Student: The target is dynein light chain from Wallemia mellicola: MTGNSADDKPKIPKAVIKNVDMSQELQQSAIDITSNALEKYTVEKDIASFIKKEFDRVHGATWHVVVGKSFGSFVTHETNHFIYFYMGTSMAFLIFKSG

The starting binder is a nanobody: EVQLVESGGGLVQAGDSLRLSCTASGRTFSNNAFAWFRQAPGKEREFVSVIRWSSGSTDYADSVRGRFSISADSAKNTVYLQMNSLKPEDTAVYYCAVVRMRGGYIVIYPGGPYHWGQGTQVTVSS

In silico complex, binder last:
Amino acid sequence: MTGNSADDKPKIPKAVIKNVDMSQELQQSAIDITSNALEKYTVEKDIASFIKKEFDRVHGATWHVVVGKSFGSFVTHETNHFIYFYMGTSMAFLIFKSG
Amino acid sequence: EVQLVESGGGLVQAGDSLRLSCTASGRTFSNNAFAWFRQAPGKEREFVSVIRWSSGSTDYADSVRGRFSISADSAKNTVYLQMNSLKPEDTAVYYCAVVRMRGGYIVIYPGGPYHWGQGTQVTVSS
Repeated sequence: MTGNSADDKPKIPKAVIKNVDMSQELQQSAIDITSNALEKYTVEKDIASFIKKEFDRVHGATWHVVVGKSFGSFVTHETNHFIYFYMGTSMAFLIFKSG
Repeated sequence: EVQLVESGGGLVQAGDSLRLSCTASGRTFSNNAFAWFRQAPGKEREFVSVIRWSSGSTDYADSVRGRFSISADSAKNTVYLQMNSLKPEDTAVYYCAVVRMRGGYIVIYPGGPYHWGQGTQVTVSS
């Protein structure tokens, strides 16, 4: 349909894991839950909320989620419960467990 | 398990073309992608190109876009990388890898454990 929002040569979207201390199973869950959130929501706060709630539900509390194009972060997290990744070209996701 | 064998590398002149092949043996992959990576001396392994098995969709690193073309022959479990207009900067060991698709995304792990082939050397002299 749309011509202007579609590239003439469509790219396969990539999930680029930048920094991780997390099991492969949990990393896969992070990508799956985040992709679902992106299908449902466009506002960064709503995306973060969905991901946080799903992580708490599926993997047990307590998770924290940050979503945005550009941010610095420095957090203390539980061992094996931290992932920082990009989805698509410009959106970054930080998911970690603390508390 | 899957085994990946790259071939087709060699020594060529700037401006030449080469075609790399990657043959997968073992199980078939209905919802995976195949990617080429390369590693130049003193550099980290970098993404070059990917083809999604199910759709035939492709993507390329900006540095090779328009010069390289990835394709697949699913009957032979083989992925090809046609490299045209080669430059000295393309000199590297080229690796084929199976990459996972999740939620419609190719997942790139930092230095992660892909199923790599042995690699094939491409050297482009000026």

How does it sit?

Tutor: All structures and outcomes here are predicted by a model, not measured. Numbering runs sequentially along each chain, without an antibody scheme. In the binder's CDR3 loop, Ile106 and Ile108 form backbone hydrogen bonds with the target's Pro13, Ala15 and Ile17, like an added strand. Binder Tyr105 lies among target Pro13, Lys14, Ser35 and Met87, and binder Arg102 makes a salt bridge to Asp32 on a target helix. From CDR2, Val50 and Ser57 touch the target's Ile12, while Asp59 pairs with its Lys14.

Student: Does T58F/Y109M help or hurt?

Tutor: Neither, by the prediction. In CDR2, Thr58 only grazes the target, and Phe58 reaches its Lys9. Met109 rests on target Ile17 as tyrosine does. The starting sequence remains the working design.

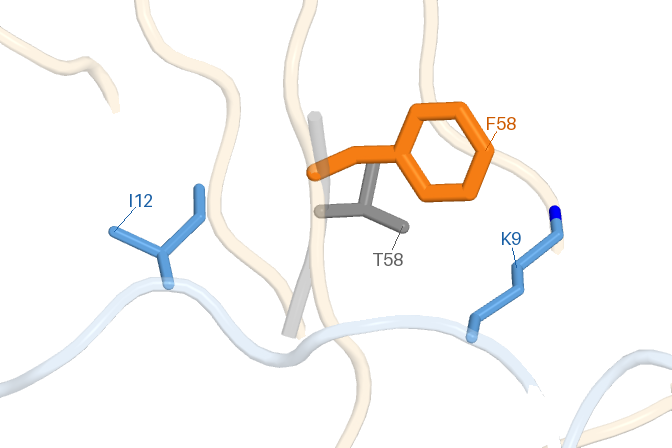
T58F near target Lys9 and Ile12, with the old side chain gray, the new one orange and target residues blue. The close-ups each come from a single predicted structure, whose polar contacts are dashed; only those that persist from model to model count as bonds in the text.

Student: Is it true that T58R/D59T/R102K/Y105H would leave binding unaffected?

Tutor: No, predicted binding drops sharply, and the model cannot place the binder reliably. Thr59 lacks the charge to pair with target Lys14, Arg58 adds positive charge near target lysines, Lys102 alters the partner of target Asp32, and His105 offers a smaller ring. Any could contribute.

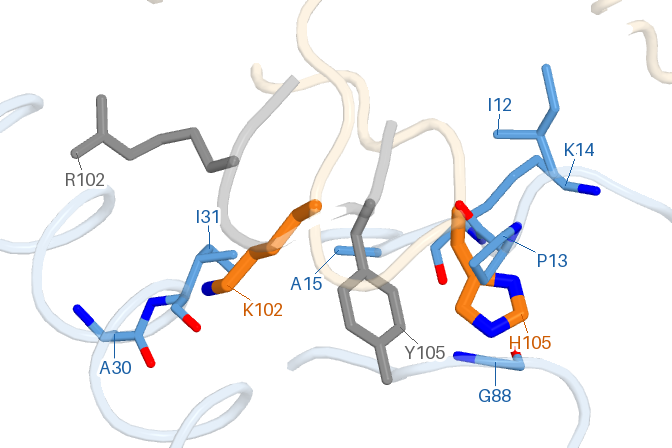
Y105H and R102K laid onto the earlier design's pose, near target Pro13, Lys14 and Ile31.

Student: Is I106T/P113E a gain or a loss?

Tutor: A predicted loss, with no dependable docking. Threonine puts a hydroxyl where Ile106 meets the target's greasy Ile12, a plausible cost. However, Pro113, which skims target Gln24, changes too and may help shape CDR3.

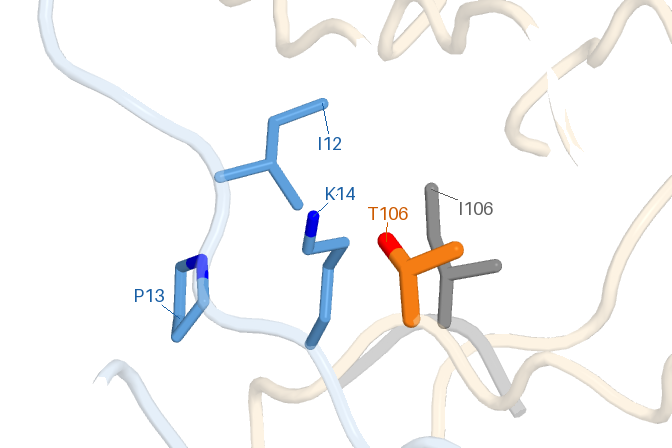
I106T beside target Ile12, Pro13 and Lys14.

Student: Does the V50I/D59N/G103W/Y109S variant hold the target more tightly?

Tutor: No, its predicted grip loosens greatly and its placement is uncertain. Asn59 gives up the charge facing target Lys14, and Trp103 may crowd target Asp32 and Ser35. Ile50 adds bulk by target Ile12, while Ser109 offers target Ile17 less surface. The causes cannot be separated.

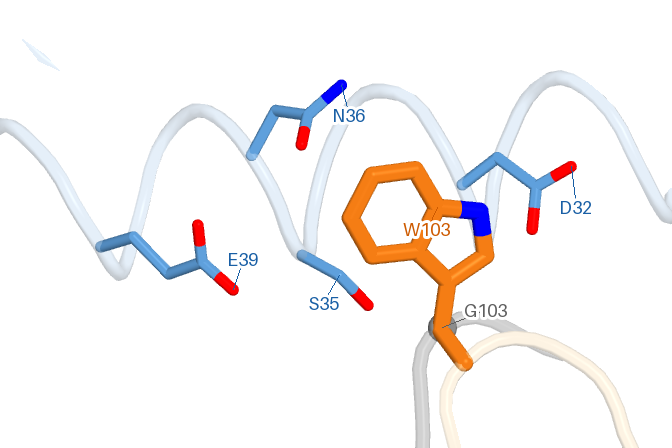
G103W near target Asp32, Ser35, Asn36 and Glu39.

Student: Does R102Y/G103S help or hurt?

Tutor: It is predicted to help, and becomes the working design. Tyr102 gives up the salt bridge but hydrogen-bonds to target Gln24 and lies along Gln27, Gln28 and Ile31. Ser103 engages target Asp32 through backbone and side-chain hydrogen bonds, where glycine hardly reaches it. Binder Arg100 and Tyr109 also gain bonds to target Gln24 and Gln27, respectively. The loop seems to fit the helix more fully.

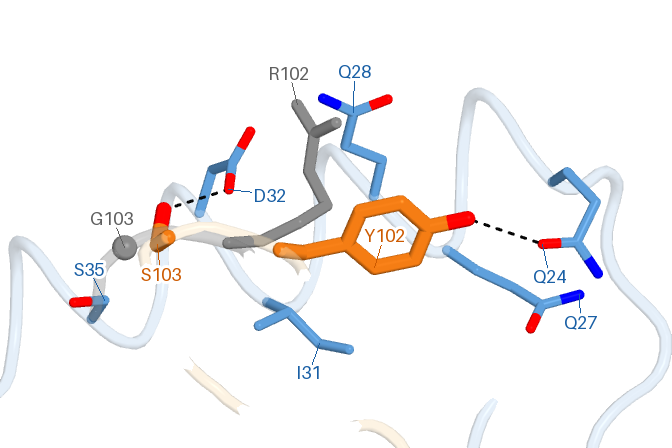
R102Y and G103S against target Gln24, Gln27, Gln28, Ile31 and Asp32.

Student: Would N31Y/S103Q leave binding unchanged?

Tutor: No, computed binding falls steeply, and no trustworthy complex emerges. Glutamine may be too long to reproduce serine's close bonds to target Asp32. Asn31 in CDR1 has no stable target contact, but tyrosine there could matter indirectly.

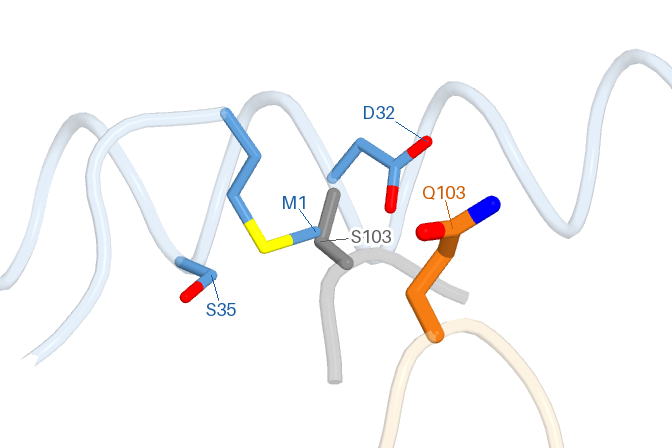
S103Q near target Met1, Asp32 and Ser35.

Student: Is R100Q/Y102R a gain or a loss?

Tutor: A wash in the prediction, so the working design stays. Both positions lose their hydrogen bonds to target Gln24, but Arg102 restores the salt bridge to Asp32, perhaps compensating. Either tyrosine or arginine seems workable at 102.

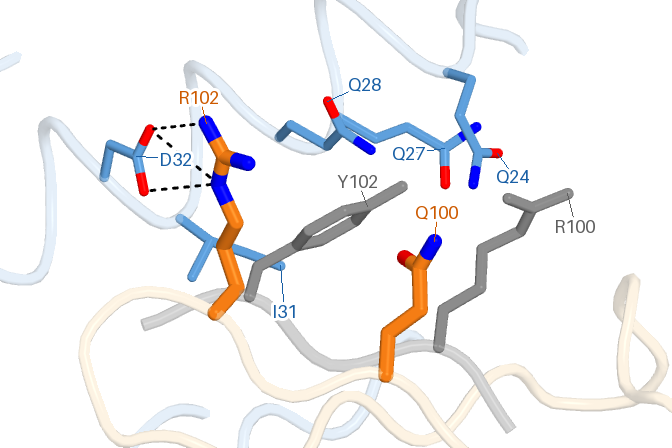
Y102R and R100Q near target Gln24, Gln28, Ile31 and Asp32.

Student: Does V50Y/S103Y hold on more tightly?

Tutor: No, the modelled grip loosens. Tyr103 leans on target Gln28 and Asp32 without serine's hydrogen bonds, and Tyr50 loses valine's light touch on target Ile12. The binder also shifts, suggesting that at least one ring fits poorly.

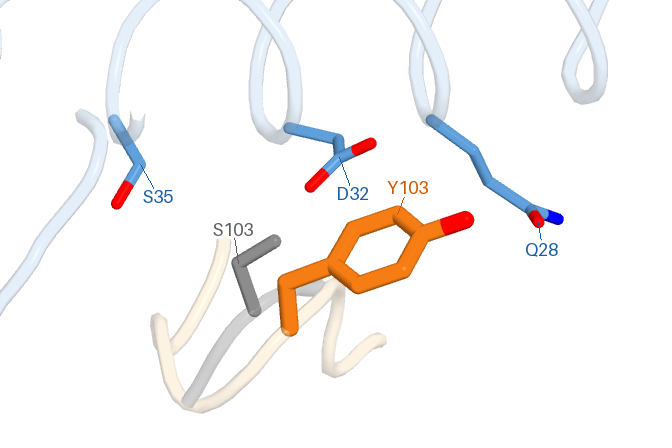
S103Y near target Gln28, Asp32 and Ser35.

Student: Does I106V help or hurt?

Tutor: It helps in the prediction and is carried forward. Valine keeps the contact with target Ile12 and the backbone bonds to Pro13 and Ala15, so the contacts do not explain the gain. A smaller side chain that is still nonpolar and suited to strands may simply fit more easily.

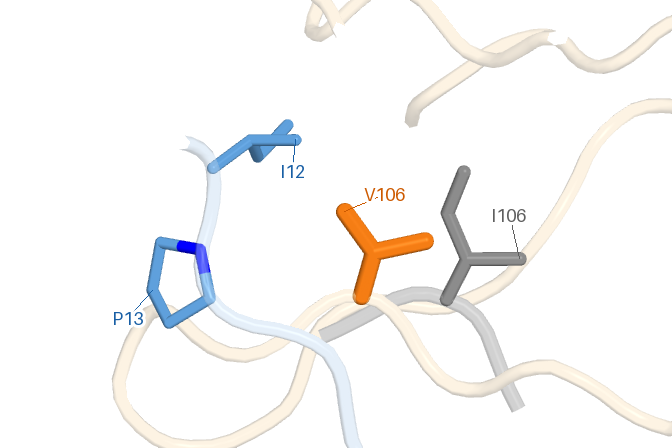
I106V beside target Ile12 and Pro13.

Student: Is it true that Y109R would make no difference?

Tutor: No, binding is expected to drop. Arg109 still touches target Ile17 but loses tyrosine's hydrogen bond to Gln27. Nearby, binder Tyr114 replaces Tyr102 in bonding to target Gln24, and binder Pro110 moves from target Val16 to Ile17. A long, positive side chain may unsettle this corner.

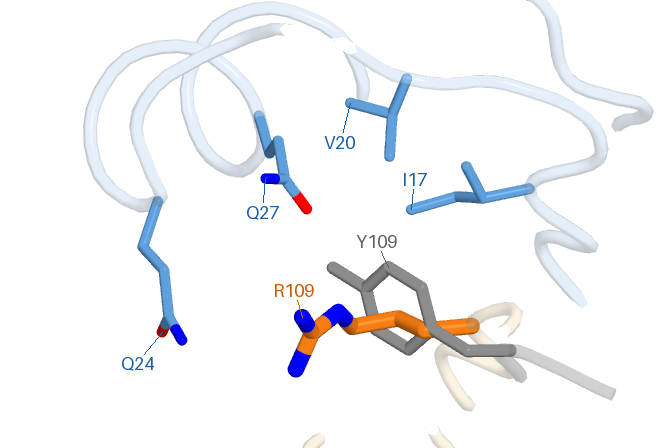
Y109R near target Ile17, Val20, Gln24 and Gln27.

Student: Is R100Q/S103G a gain or a loss?

Tutor: A computed loss. Position 100 only brushes target Gln24 either way. Gly103 makes a backbone bond to target Asp32 but lacks serine's side-chain bond and packing. Since R100Q is tolerated in the earlier step with Y102R, losing serine is the likelier cause.

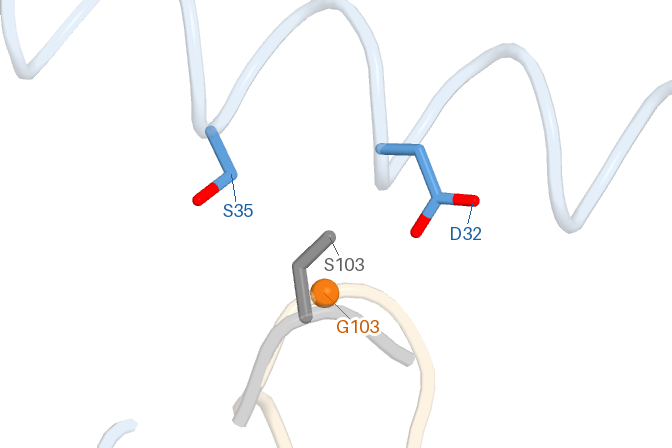
S103G beside target Asp32 and Ser35.

Student: Does R52F/D59L/Y105R/V106I hold the target more tightly?

Tutor: No, it is predicted to hold far more weakly, with no reliable binding position. Leu59 cannot form the salt bridge, and Arg105 swaps a well-seated ring for a positive charge near target Lys14. Phe52 and Ile106 both change the surface meeting target Ile12, and Ile106 undoes an earlier gain.

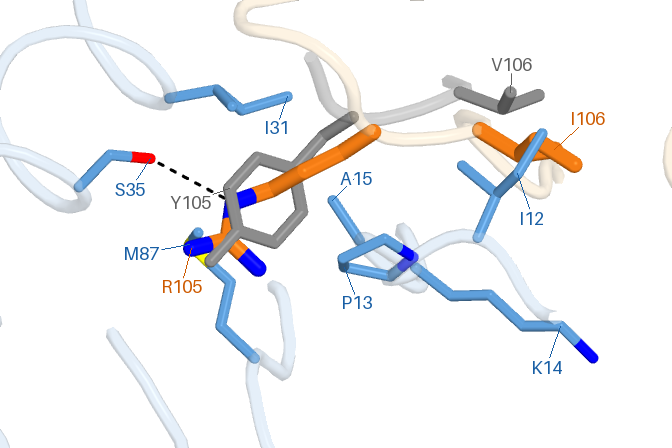
Y105R and V106I near target Ile12, Pro13, Lys14, Ser35 and Met87.

Student: Does Y109D/G111N help or hurt?

Tutor: The model says it helps, making this the working design. Asp109 still meets target Ile17 but drops the bond to Gln27, and CDR3 position 111 has no lasting target contact before or after. The contacts leave the gain unexplained. Arg109 loses that same bond and fares worse, so charge or loop shape may matter more than the bond.

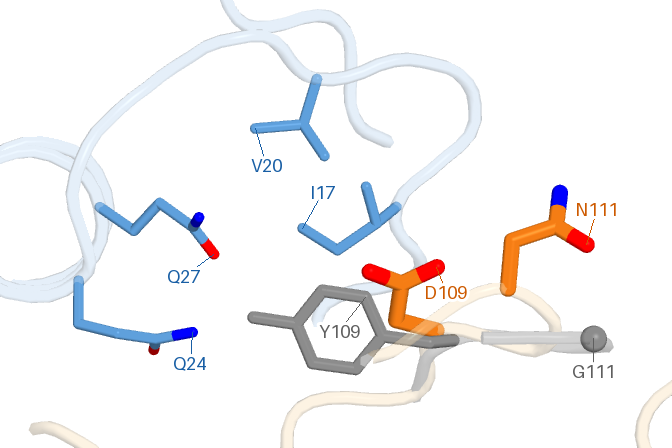
Y109D and G111N, with target Ile17, Val20, Gln24 and Gln27.

Student: Would A33P/F34V/R52I/M101R leave binding unaffected?

Tutor: No, predicted binding rises, and all these mutations are kept. Of the changed residues, only 52 in CDR2 steadily touches the target, where isoleucine gives Ile12 a nonpolar partner in place of arginine. Binder Asp59 also gains a hydrogen bond to the backbone of target Ile12. Pro33 and Val34 in CDR1 and Arg101 in CDR3 might influence loop shape, so the credit belongs to the group.

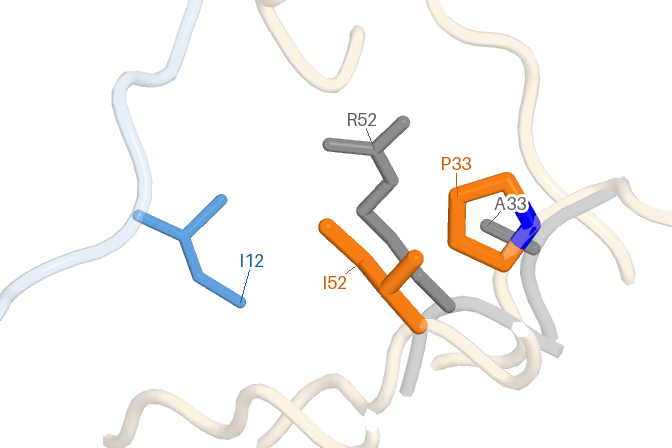
R52I and A33P, with target Ile12.

Student: Is S57R/D59K a gain or a loss?

Tutor: A large predicted loss. Arg57 keeps the contact with target Ile12 and adds a bond to the backbone of Lys11. But Lys59 forfeits both the salt bridge and the bond to the target's Ile12 backbone, and framework Phe47 parts from target Lys14. Added positive charge beside these lysines probably repels them.

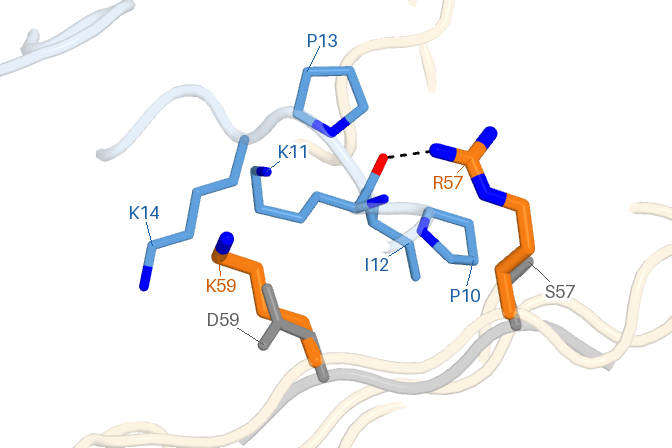
D59K and S57R near target Lys11, Ile12 and Lys14.

Student: Does S57L/D59F/Y105K/I108L hold on more tightly?

Tutor: No, the predicted hold is far weaker, and the model settles on no convincing arrangement. Phe59 removes the acid facing target Lys14, and Lys105 replaces the ring nestled nearby. Leu57 adds bulk by target Ile12, while Leu108 reshapes a strand-pairing residue over target Val16. No single cause is isolated.

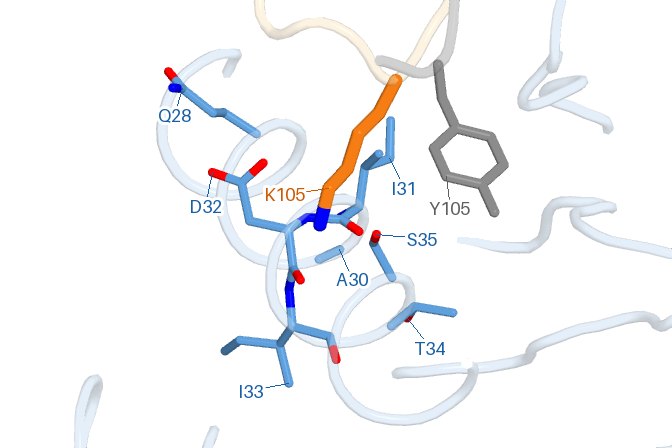
Y105K laid onto the earlier design's pose, near target Ile31, Asp32 and Ser35.

Student: Does D59F/I108V help or hurt?

Tutor: It hurts greatly in the prediction. Phe59 spreads over target Ile12, Pro13 and Lys14 but makes neither of aspartate's polar bonds. Val108 retains its backbone pairing and its contact with target Val16, yet no longer reaches Lys14. Losing Asp59 looks the likelier cause, though both mutations may contribute.

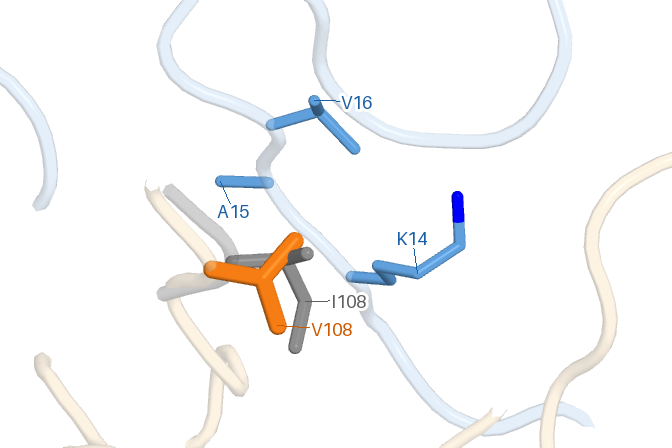
I108V beside target Lys14, Ala15 and Val16.

Student: Which design comes out best?

Tutor: The one from the A33P/F34V/R52I/M101R step, which also carries R102Y/G103S, I106V and Y109D/G111N. It is predicted to bind far better than the start, with a confidently modelled interface: EVQLVESGGGLVQAGDSLRLSCTASGRTFSNNPVAWFRQAPGKEREFVSVIIWSSGSTDYADSVRGRFSISADSAKNTVYLQMNSLKPEDTAVYYCAVVRRYSGYVVIDPNGPYHWGQGTQVTVSS

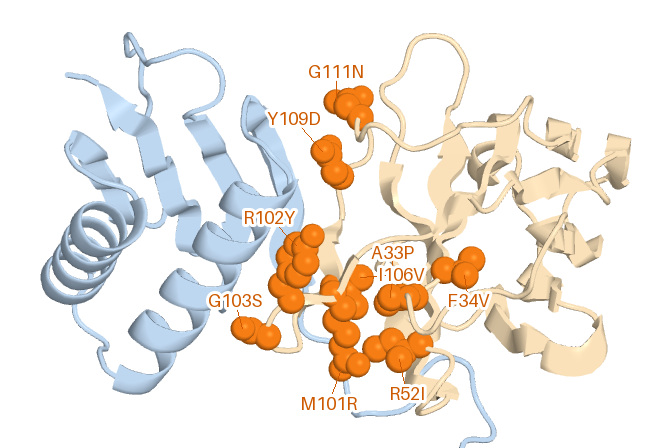
The whole final complex, with the target pale blue, the binder pale orange and side chains that differ from the start as orange spheres.

Student: What does this target want from a binder?

Tutor: The predictions favor a CDR3 that pairs backbone to backbone with the target's Pro13, Ala15 and Ile17, with nonpolar valine at 106 and isoleucine at 108. Target Ile12 appears to suit compact greasy partners such as binder Val106 and Ile52.

They also favor an acid at 59 facing target Lys14 and tyrosine at 105 beside target Pro13 and Met87. Every variant replacing either is predicted to bind far worse, although each carries other mutations and the changes at 105 always accompany one at 59.

Along the target's helix, they favor a small hydrogen-bonding serine at 103 for Asp32, with tyrosine or arginine at 102 lying across Gln28 and Ile31. At 109, aspartate does well alongside Asn111.

They suggest avoiding positive charge near the target's Lys11 and Lys14, bulky residues at 103, arginine at 109 and, more tentatively, a polar side chain at 106.